A histidine sits in the loop between a helix and a strand near the C-terminus of the target, a bacterial DUF5615 domain-containing protein. The binder is a nanobody (VHH) that spans all three elements. Its structures, and every change in binding described here, come from computation rather than measurement.

Target sequence: MRVLFDQGTPAPLRHALIGHSVETAFELGWGTLQNGALIAAAEAEGFEVFVTTDKNLKYQQNLAGRRLAVVVLSTTSWPRIRAVTAKVLEAVESAHPGSFIEVSVE

Starting nanobody sequence: QVQLVESGGGSVQAGGSLRLSCAASGYTDKRIHIGWFRQAPGKEREGVAALNVGLSIKYYADSVKGRFTVSLDNAKNTVYLQMNSLKPEDTALYYCAAGLPSGREYFVVEKYPYWGQGTQVTVSA

Backbone model:
């Protein structure tokens, strides 16, 4: 799948997403886009999954009904995420249009 | 033998909150998923939220994201569904279910062989 990371998602996580095409908001020049604007740009460019560390994204009403699947990580800490990259891969592979999935990272 | 007992249903006005509980016992597979499903009169049973217990992955239907939260209390073997900002269209019989769905099947009813008897939630305008 085509996967987008927001600015808060650790870039090294991309190496654990075997079989998926990963791009970051920074690489695309989207580092200043927030919330709905970032998601709208991702849908327009044909991204399928949006991986974010923004736990408050679920409260954004302008995201209802969008086809972009969302995977939320509960921390920004790369050391903690690195310990559980298999959980993140499973969440990404469980995604389908409109999915909203949270990965709780300890 | 897997046993599931729901509680916490009731009547509430729109905008209110309820917390459903699913006391789950008898499972030994760490891949177990606990799913919350609901059925309104005249409608098919639909997935609302689910938990992959071993991986702590939570799944939400689009209609409830940001309003409903699933969680697990390991000490009590109880899965909770916290329902906030309730709407009349949330009125339904709510079931918890247990099964071993894989991948994208987390809301596929047929992948859940064990079901509770359901608890009624009624949201009035």
């Amino acid at each position: 799948m085509r996967v987008l990371f927001d600015q808060g998602t650790p870039a090294p996580l991309r190496h654990a997403l075997i079989g998926h095409s990963v791009e970051t908001a920074f690489e695309l020049g989207w580092g200043t886009l927030q919330n709905g604007a970032l998601i709208a740009a991702a849908e327009a460019e044909g991204f399928e999954v949006f991986v974010t560390t923004d736990k408050n994204l679920k409260y954004q009403q302008n995201l209802a009904g969008r086809r972009l699947a969302v995977v939320v990580l509960s921390t920004t800490s790369w050391p903690r995420i690195r310990a559980v990259t298999a959980k993140v891969l499973e969440a990404v592979e469980s995604a389908h249009p409109g999915s909203f999935i949270e990965v709780s990272v300890e | 033998q897997v046993q599931l007992v729901e509680s916490g249903g009731g009547s509430v006005q729109a905008g209110g909150s309820l917390r459903l509980s699913c006391a789950a016992s008898g499972y030994t597979d760490k891949r177990i998923h606990i799913g919350w499903f609901r059925q309104a009169p005249g409608k098919e049973r639909e997935g609302v939220a689910a938990l992959n217990v071993g991986l702590s992955i939570k799944y939400y239907a689009d209609s409830v994201k940001g309003r409903f939260t699933v969680s697990l209390d390991n000490a009590k073997n109880t899965v909770y569904l916290q329902m906030n900002s309730l709407k009349p269209e949330d009125t339904a019989l709510y079931y918890c279910a247990a099964g071993l769905p894989s991948g994208r099947e987390y809301f596929v009813v047929e992948k859940y062989p064990y079901w509770g008897q359901g608890t009624q939630v009624t949201v009035s305008a």

Numbering runs sequentially along each chain, with no antibody scheme, and swaps always refer to the binder. At the start, binder S56, K58 and Y60 form backbone hydrogen bonds with target S104, E102 and F100, running along the strand. CDR2 also leans on the helix, while CDR3 covers the helix end and the loop holding target H96.

The first design combines Y59K in CDR2 with Y106W in CDR3, and the pair pushes predicted binding sharply downward from the starting nanobody, the current lead. Binder Y59 packs on target I101, while binder Y106 lies against target S94 and H96 and hydrogen bonds to H96 and S99. The variant has no reliable pose, and the two swaps cannot be separated here.

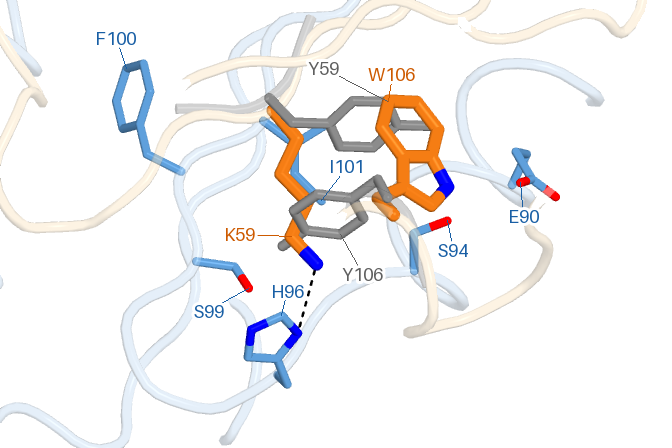
Y59K and Y106W near target S94, H96, S99 and I101, with old side chains gray, new ones orange and target residues blue. These views use one predicted model apiece and draw its polar contacts as dashes; the text goes by what most predictions agree on, which may be fewer bonds.

Y106W is next modeled alone, and it appears to impair binding severely. This swap is therefore enough to leave the complex without a dependable pose. Tryptophan is still aromatic, but it is bulkier and lacks the hydroxyl that probably links tyrosine to target H96 and S99.

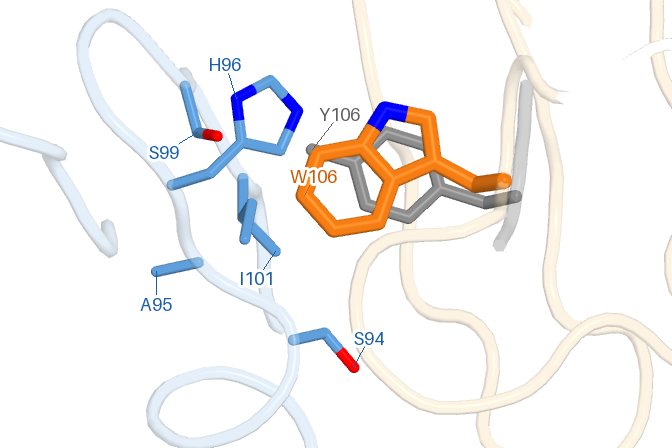
Y106W beside target S94, H96 and S99.

For L55H in CDR2 with G103W in CDR3, the predicted result is a large loss relative to the current lead. Binder L55 rests on target K87 and E90, and the G103 backbone hydrogen bonds to target S94. Histidine adds polarity and tryptophan may crowd a close approach to the helix, but either could explain the uncertain placement.

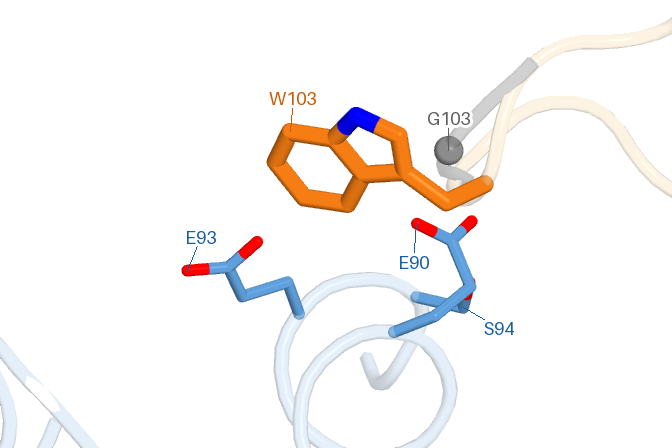
G103W, overlaid on the lead's pose, near target E90, E93 and S94.

The CDR2 swap I57F sends computed binding steeply down. Isoleucine packs against target E90 and A91 on the helix, whereas the phenylalanine variant cannot be placed with confidence. A rigid ring may not fit the space between helix and strand.

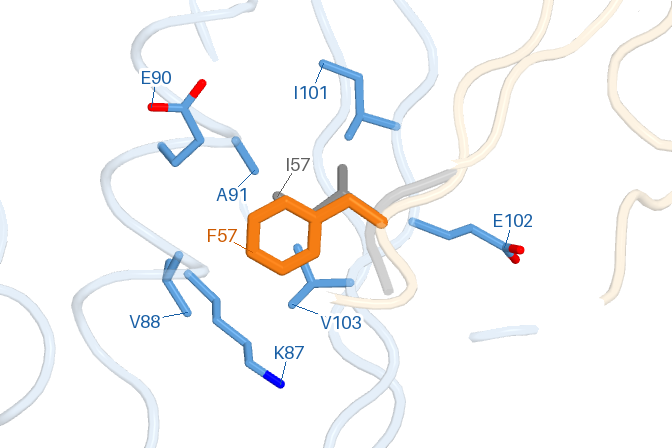
I57F, overlaid on the lead's pose, among target E90, A91, I101 and V103.

The next design pairs Y59A with Y106H and is predicted to bind far more weakly. Alanine removes the ring that covers target I101, and histidine may be too short to reproduce tyrosine's hydrogen bonds to the target loop. No trustworthy pose emerges, and the share of each swap is unknown.

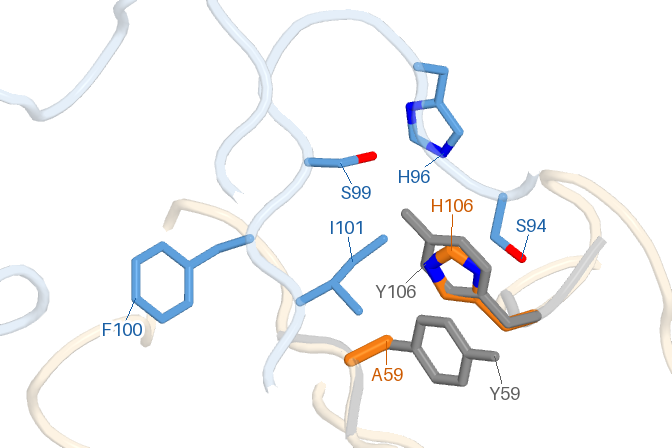
Y59A and Y106H, overlaid on the lead's pose, near target H96, S99 and I101.

With Y59L and the CDR3 swap R104N, modeled binding falls well below the current lead. Binder R104 lies across target S94, A95 and H96 and hydrogen bonds to the A95 backbone. Asparagine has much less reach, and leucine offers target I101 no flat ring. Either change could underlie the unresolved pose.

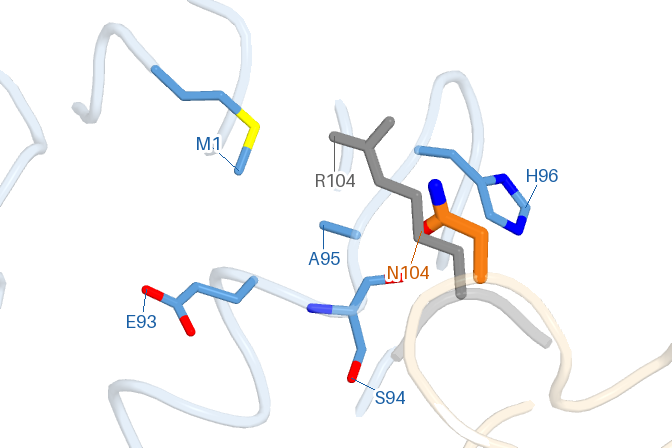
R104N, overlaid on the lead's pose, near target S94, A95 and H96.

L55I pushes predicted binding far downward. The leucine contact with target K87 and E90, presumably through their hydrocarbon stems, gives way to an ill-defined complex. Isoleucine has the same size and similar hydrophobicity but branches closer to the backbone, which suggests that shape matters here.

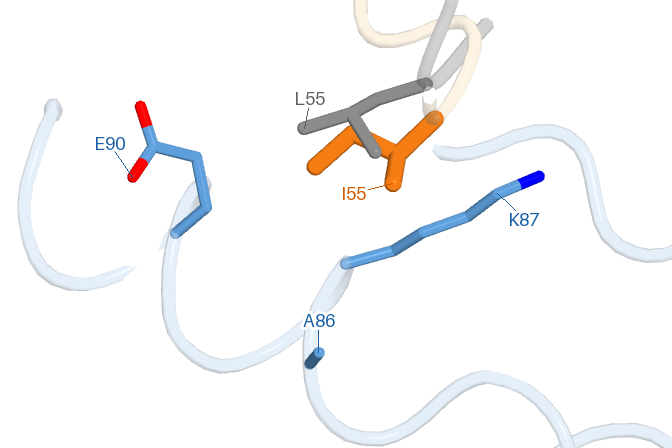
L55I beside target A86, K87 and E90.

L55Y, modeled at the same position, appears to weaken binding greatly. A tyrosine could in principle lie along target K87 and offer a hydroxyl to E90, yet no settled pose supports this. The ring may be too large for the place leucine occupies.

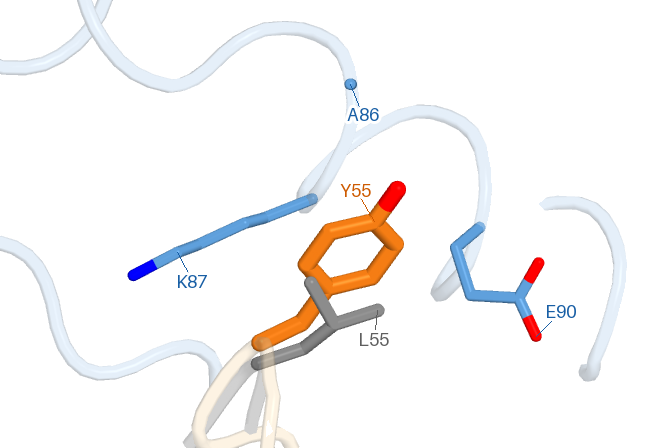
L55Y beside target A86, K87 and E90.

For I57M, the computed result is a heavy loss against the current lead. The packing on target E90 and A91 is replaced by an uncertain arrangement. Since flexible methionine fares as poorly as rigid phenylalanine, the compact, branched shape of isoleucine is plausibly what suits this spot.

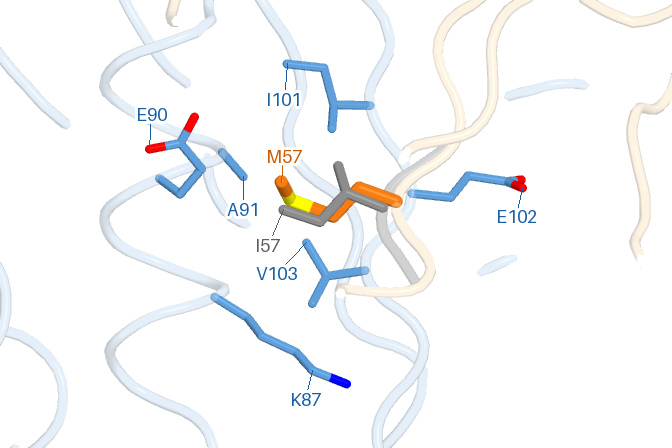
I57M near target K87, E90, A91 and I101.

Y106R lowers expected binding drastically, and the nanobody has no well-defined position. Arginine can donate hydrogen bonds, but it brings charge and flexibility where tyrosine holds a ring against target S94 and H96. Together with tryptophan's result, this suggests that ring and hydroxyl work as a unit.

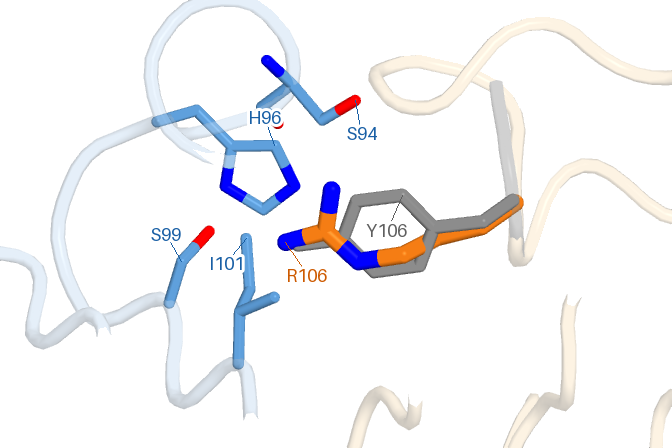
Y106R, overlaid on the lead's pose, near target S94, H96 and S99.

The combination of S56K in CDR2 and R104I appears, in the model, to impair binding badly. Binder S56 touches target S104 only through the backbone, a bond lysine could also make. Isoleucine, however, has no polar group to offer the target A95 backbone. That makes R104I a suspect, though it is not isolated and the pose is unreliable.

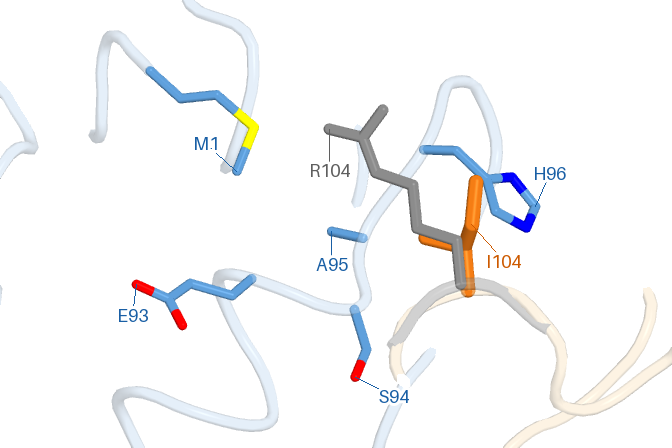
R104I, overlaid on the lead's pose, near target S94, A95 and H96.

For L55Q, the prediction is a large drop from the current lead. Glutamine might seem a natural partner for charged target K87 and E90, but it yields no credible pose. With isoleucine and tyrosine also disfavored, the position seems to need leucine's particular nonpolar shape.

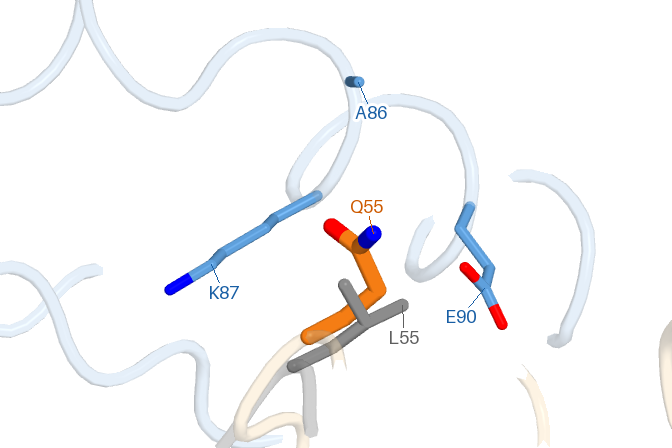
L55Q beside target A86, K87 and E90.

S56H pushes predicted binding upward, and this design becomes the current lead. Histidine keeps the backbone hydrogen bond that serine makes with target S104. No new contact is evident at this stage, so the contacts do not explain the gain.

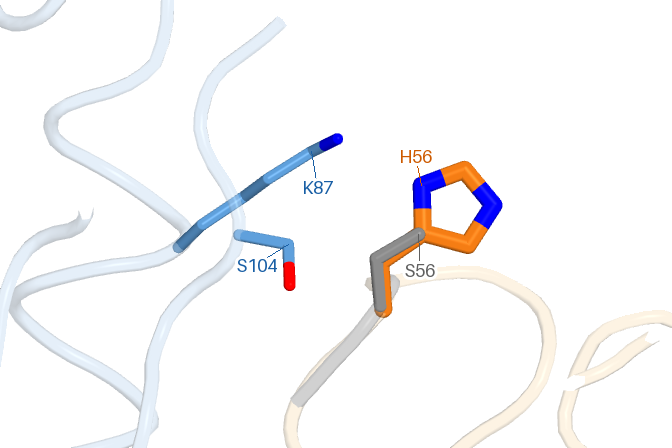
S56H near target K87 and S104.

Y59S, added to the new lead, appears to reduce modeled binding sharply and leaves the pose in doubt. Here binder Y59 is changed alone. Serine retains a hydroxyl but has no ring, so the loss of nonpolar cover over target I101 is the likely cause.

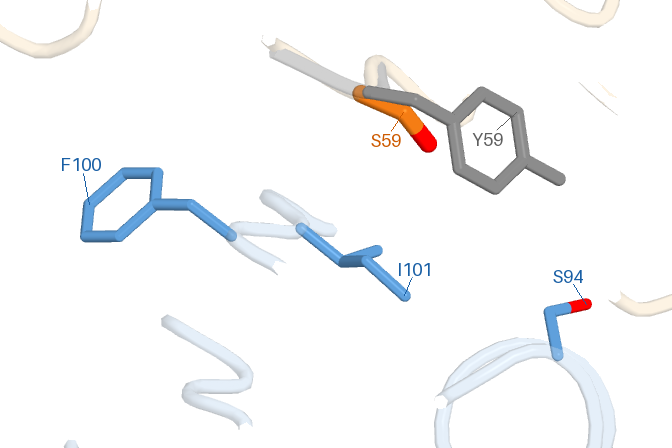
Y59S, overlaid on the lead's pose, near target S94, F100 and I101.

Y106W is examined again, now alongside H56, and the predicted result is a large loss relative to the current lead. Tyrosine's contacts with target S94, H96 and S99 again give way to an indeterminate complex. The change in CDR2 evidently does not compensate for this one in CDR3.

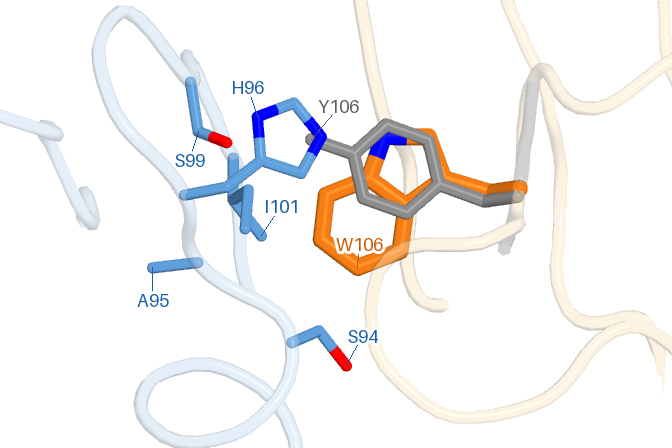
Y106W, overlaid on the lead's pose, near target S94, H96 and S99.

L55F together with Y59V drives computed binding far down. Both side chains are hydrophobic, but one is enlarged against target K87 and E90 and the other is shortened over target I101. The lack of a reliable pose matches other swaps at both positions, without showing which matters more.

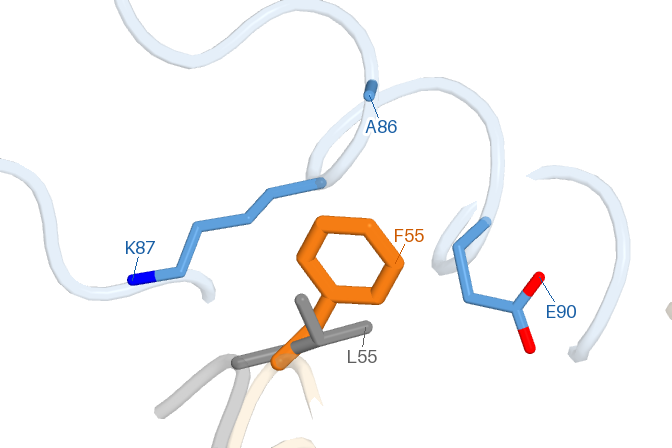
L55F beside target A86, K87 and E90.

G54D and K58M, both in CDR2, are modeled together and appear to enhance binding greatly, so both pass into the current lead. Binder position 54 has no stable target contact as glycine or aspartate. Binder M58 keeps lysine's backbone hydrogen bond with target E102 and adds packing on that residue, while framework D62 gains a contact with target A64. Lysine shows no salt bridge to E102, so methionine may give up little while fitting the glutamate's stem better. Neither swap is tested alone, and the credit stays with the pair.

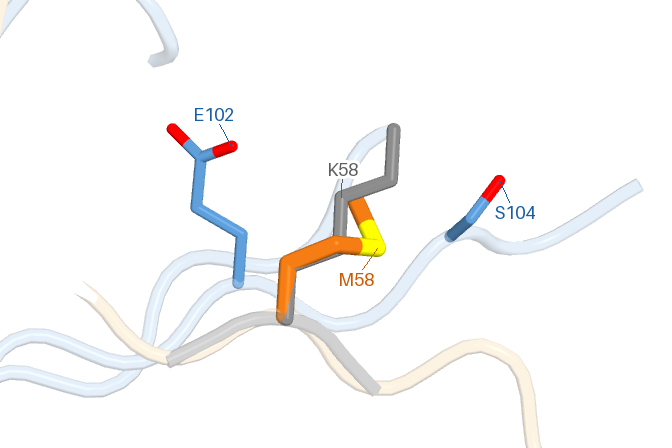
K58M near target E102 and S104.

For H56D, the predicted result is a gain over the current lead, and the swap is kept. In that lead, histidine packs on target S104 as well as pairing with its backbone. Aspartate retains both contacts and adds another hydrogen bond to S104, probably because a short carboxylate is a good acceptor for a serine. The gain comes although binder D62 loses its contact with target A64.

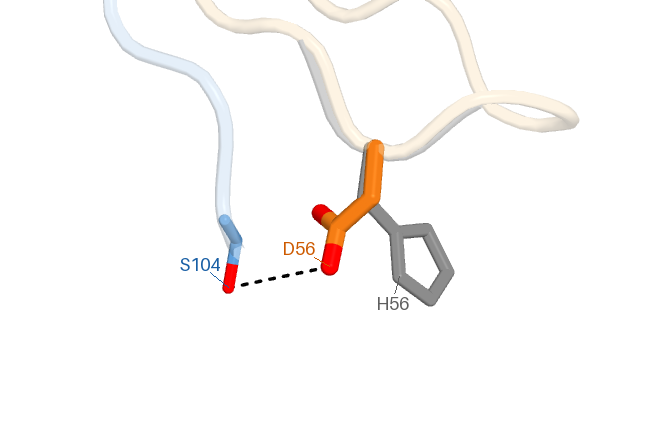
H56D beside target S104.

The best design overall carries G54D, S56D and K58M. It has a confidently modeled interface and is predicted to bind far better than the starting nanobody.

Final nanobody sequence: QVQLVESGGGSVQAGGSLRLSCAASGYTDKRIHIGWFRQAPGKEREGVAALNVDLDIMYYADSVKGRFTVSLDNAKNTVYLQMNSLKPEDTALYYCAAGLPSGREYFVVEKYPYWGQGTQVTVSA

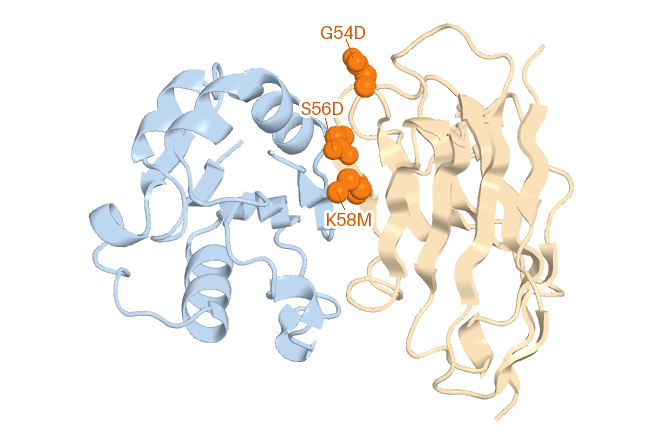
The final complex, with the target pale blue, the binder pale orange and side chains that differ from the start as orange spheres.

The predictions favor a binder that pairs its backbone with target F100, E102 and S104 through positions 60, 58 and 56. The side chains at 56 and 58 offer room for improvement. Aspartate is the preferred residue tried at 56, where it hydrogen bonds to target S104, and methionine at 58 packs on target E102, with its benefit seen only alongside binder D54. Framework D62 and K65 add hydrogen bonds to the target backbone at G65 and L63, though neither is varied.

Elsewhere the predictions favor the original side chains: leucine at 55 and isoleucine at 57 against the helix, tyrosine at 59 over target I101, and tyrosine at 106 bonded to target H96 and S99. Binder G103 and R104 also seem worth keeping, although they are changed only in combinations. The swaps to avoid are those that reshape the aliphatic residues on the helix, strip the ring from binder position 59 or replace the phenol at 106, even when the substitute looks chemically conservative.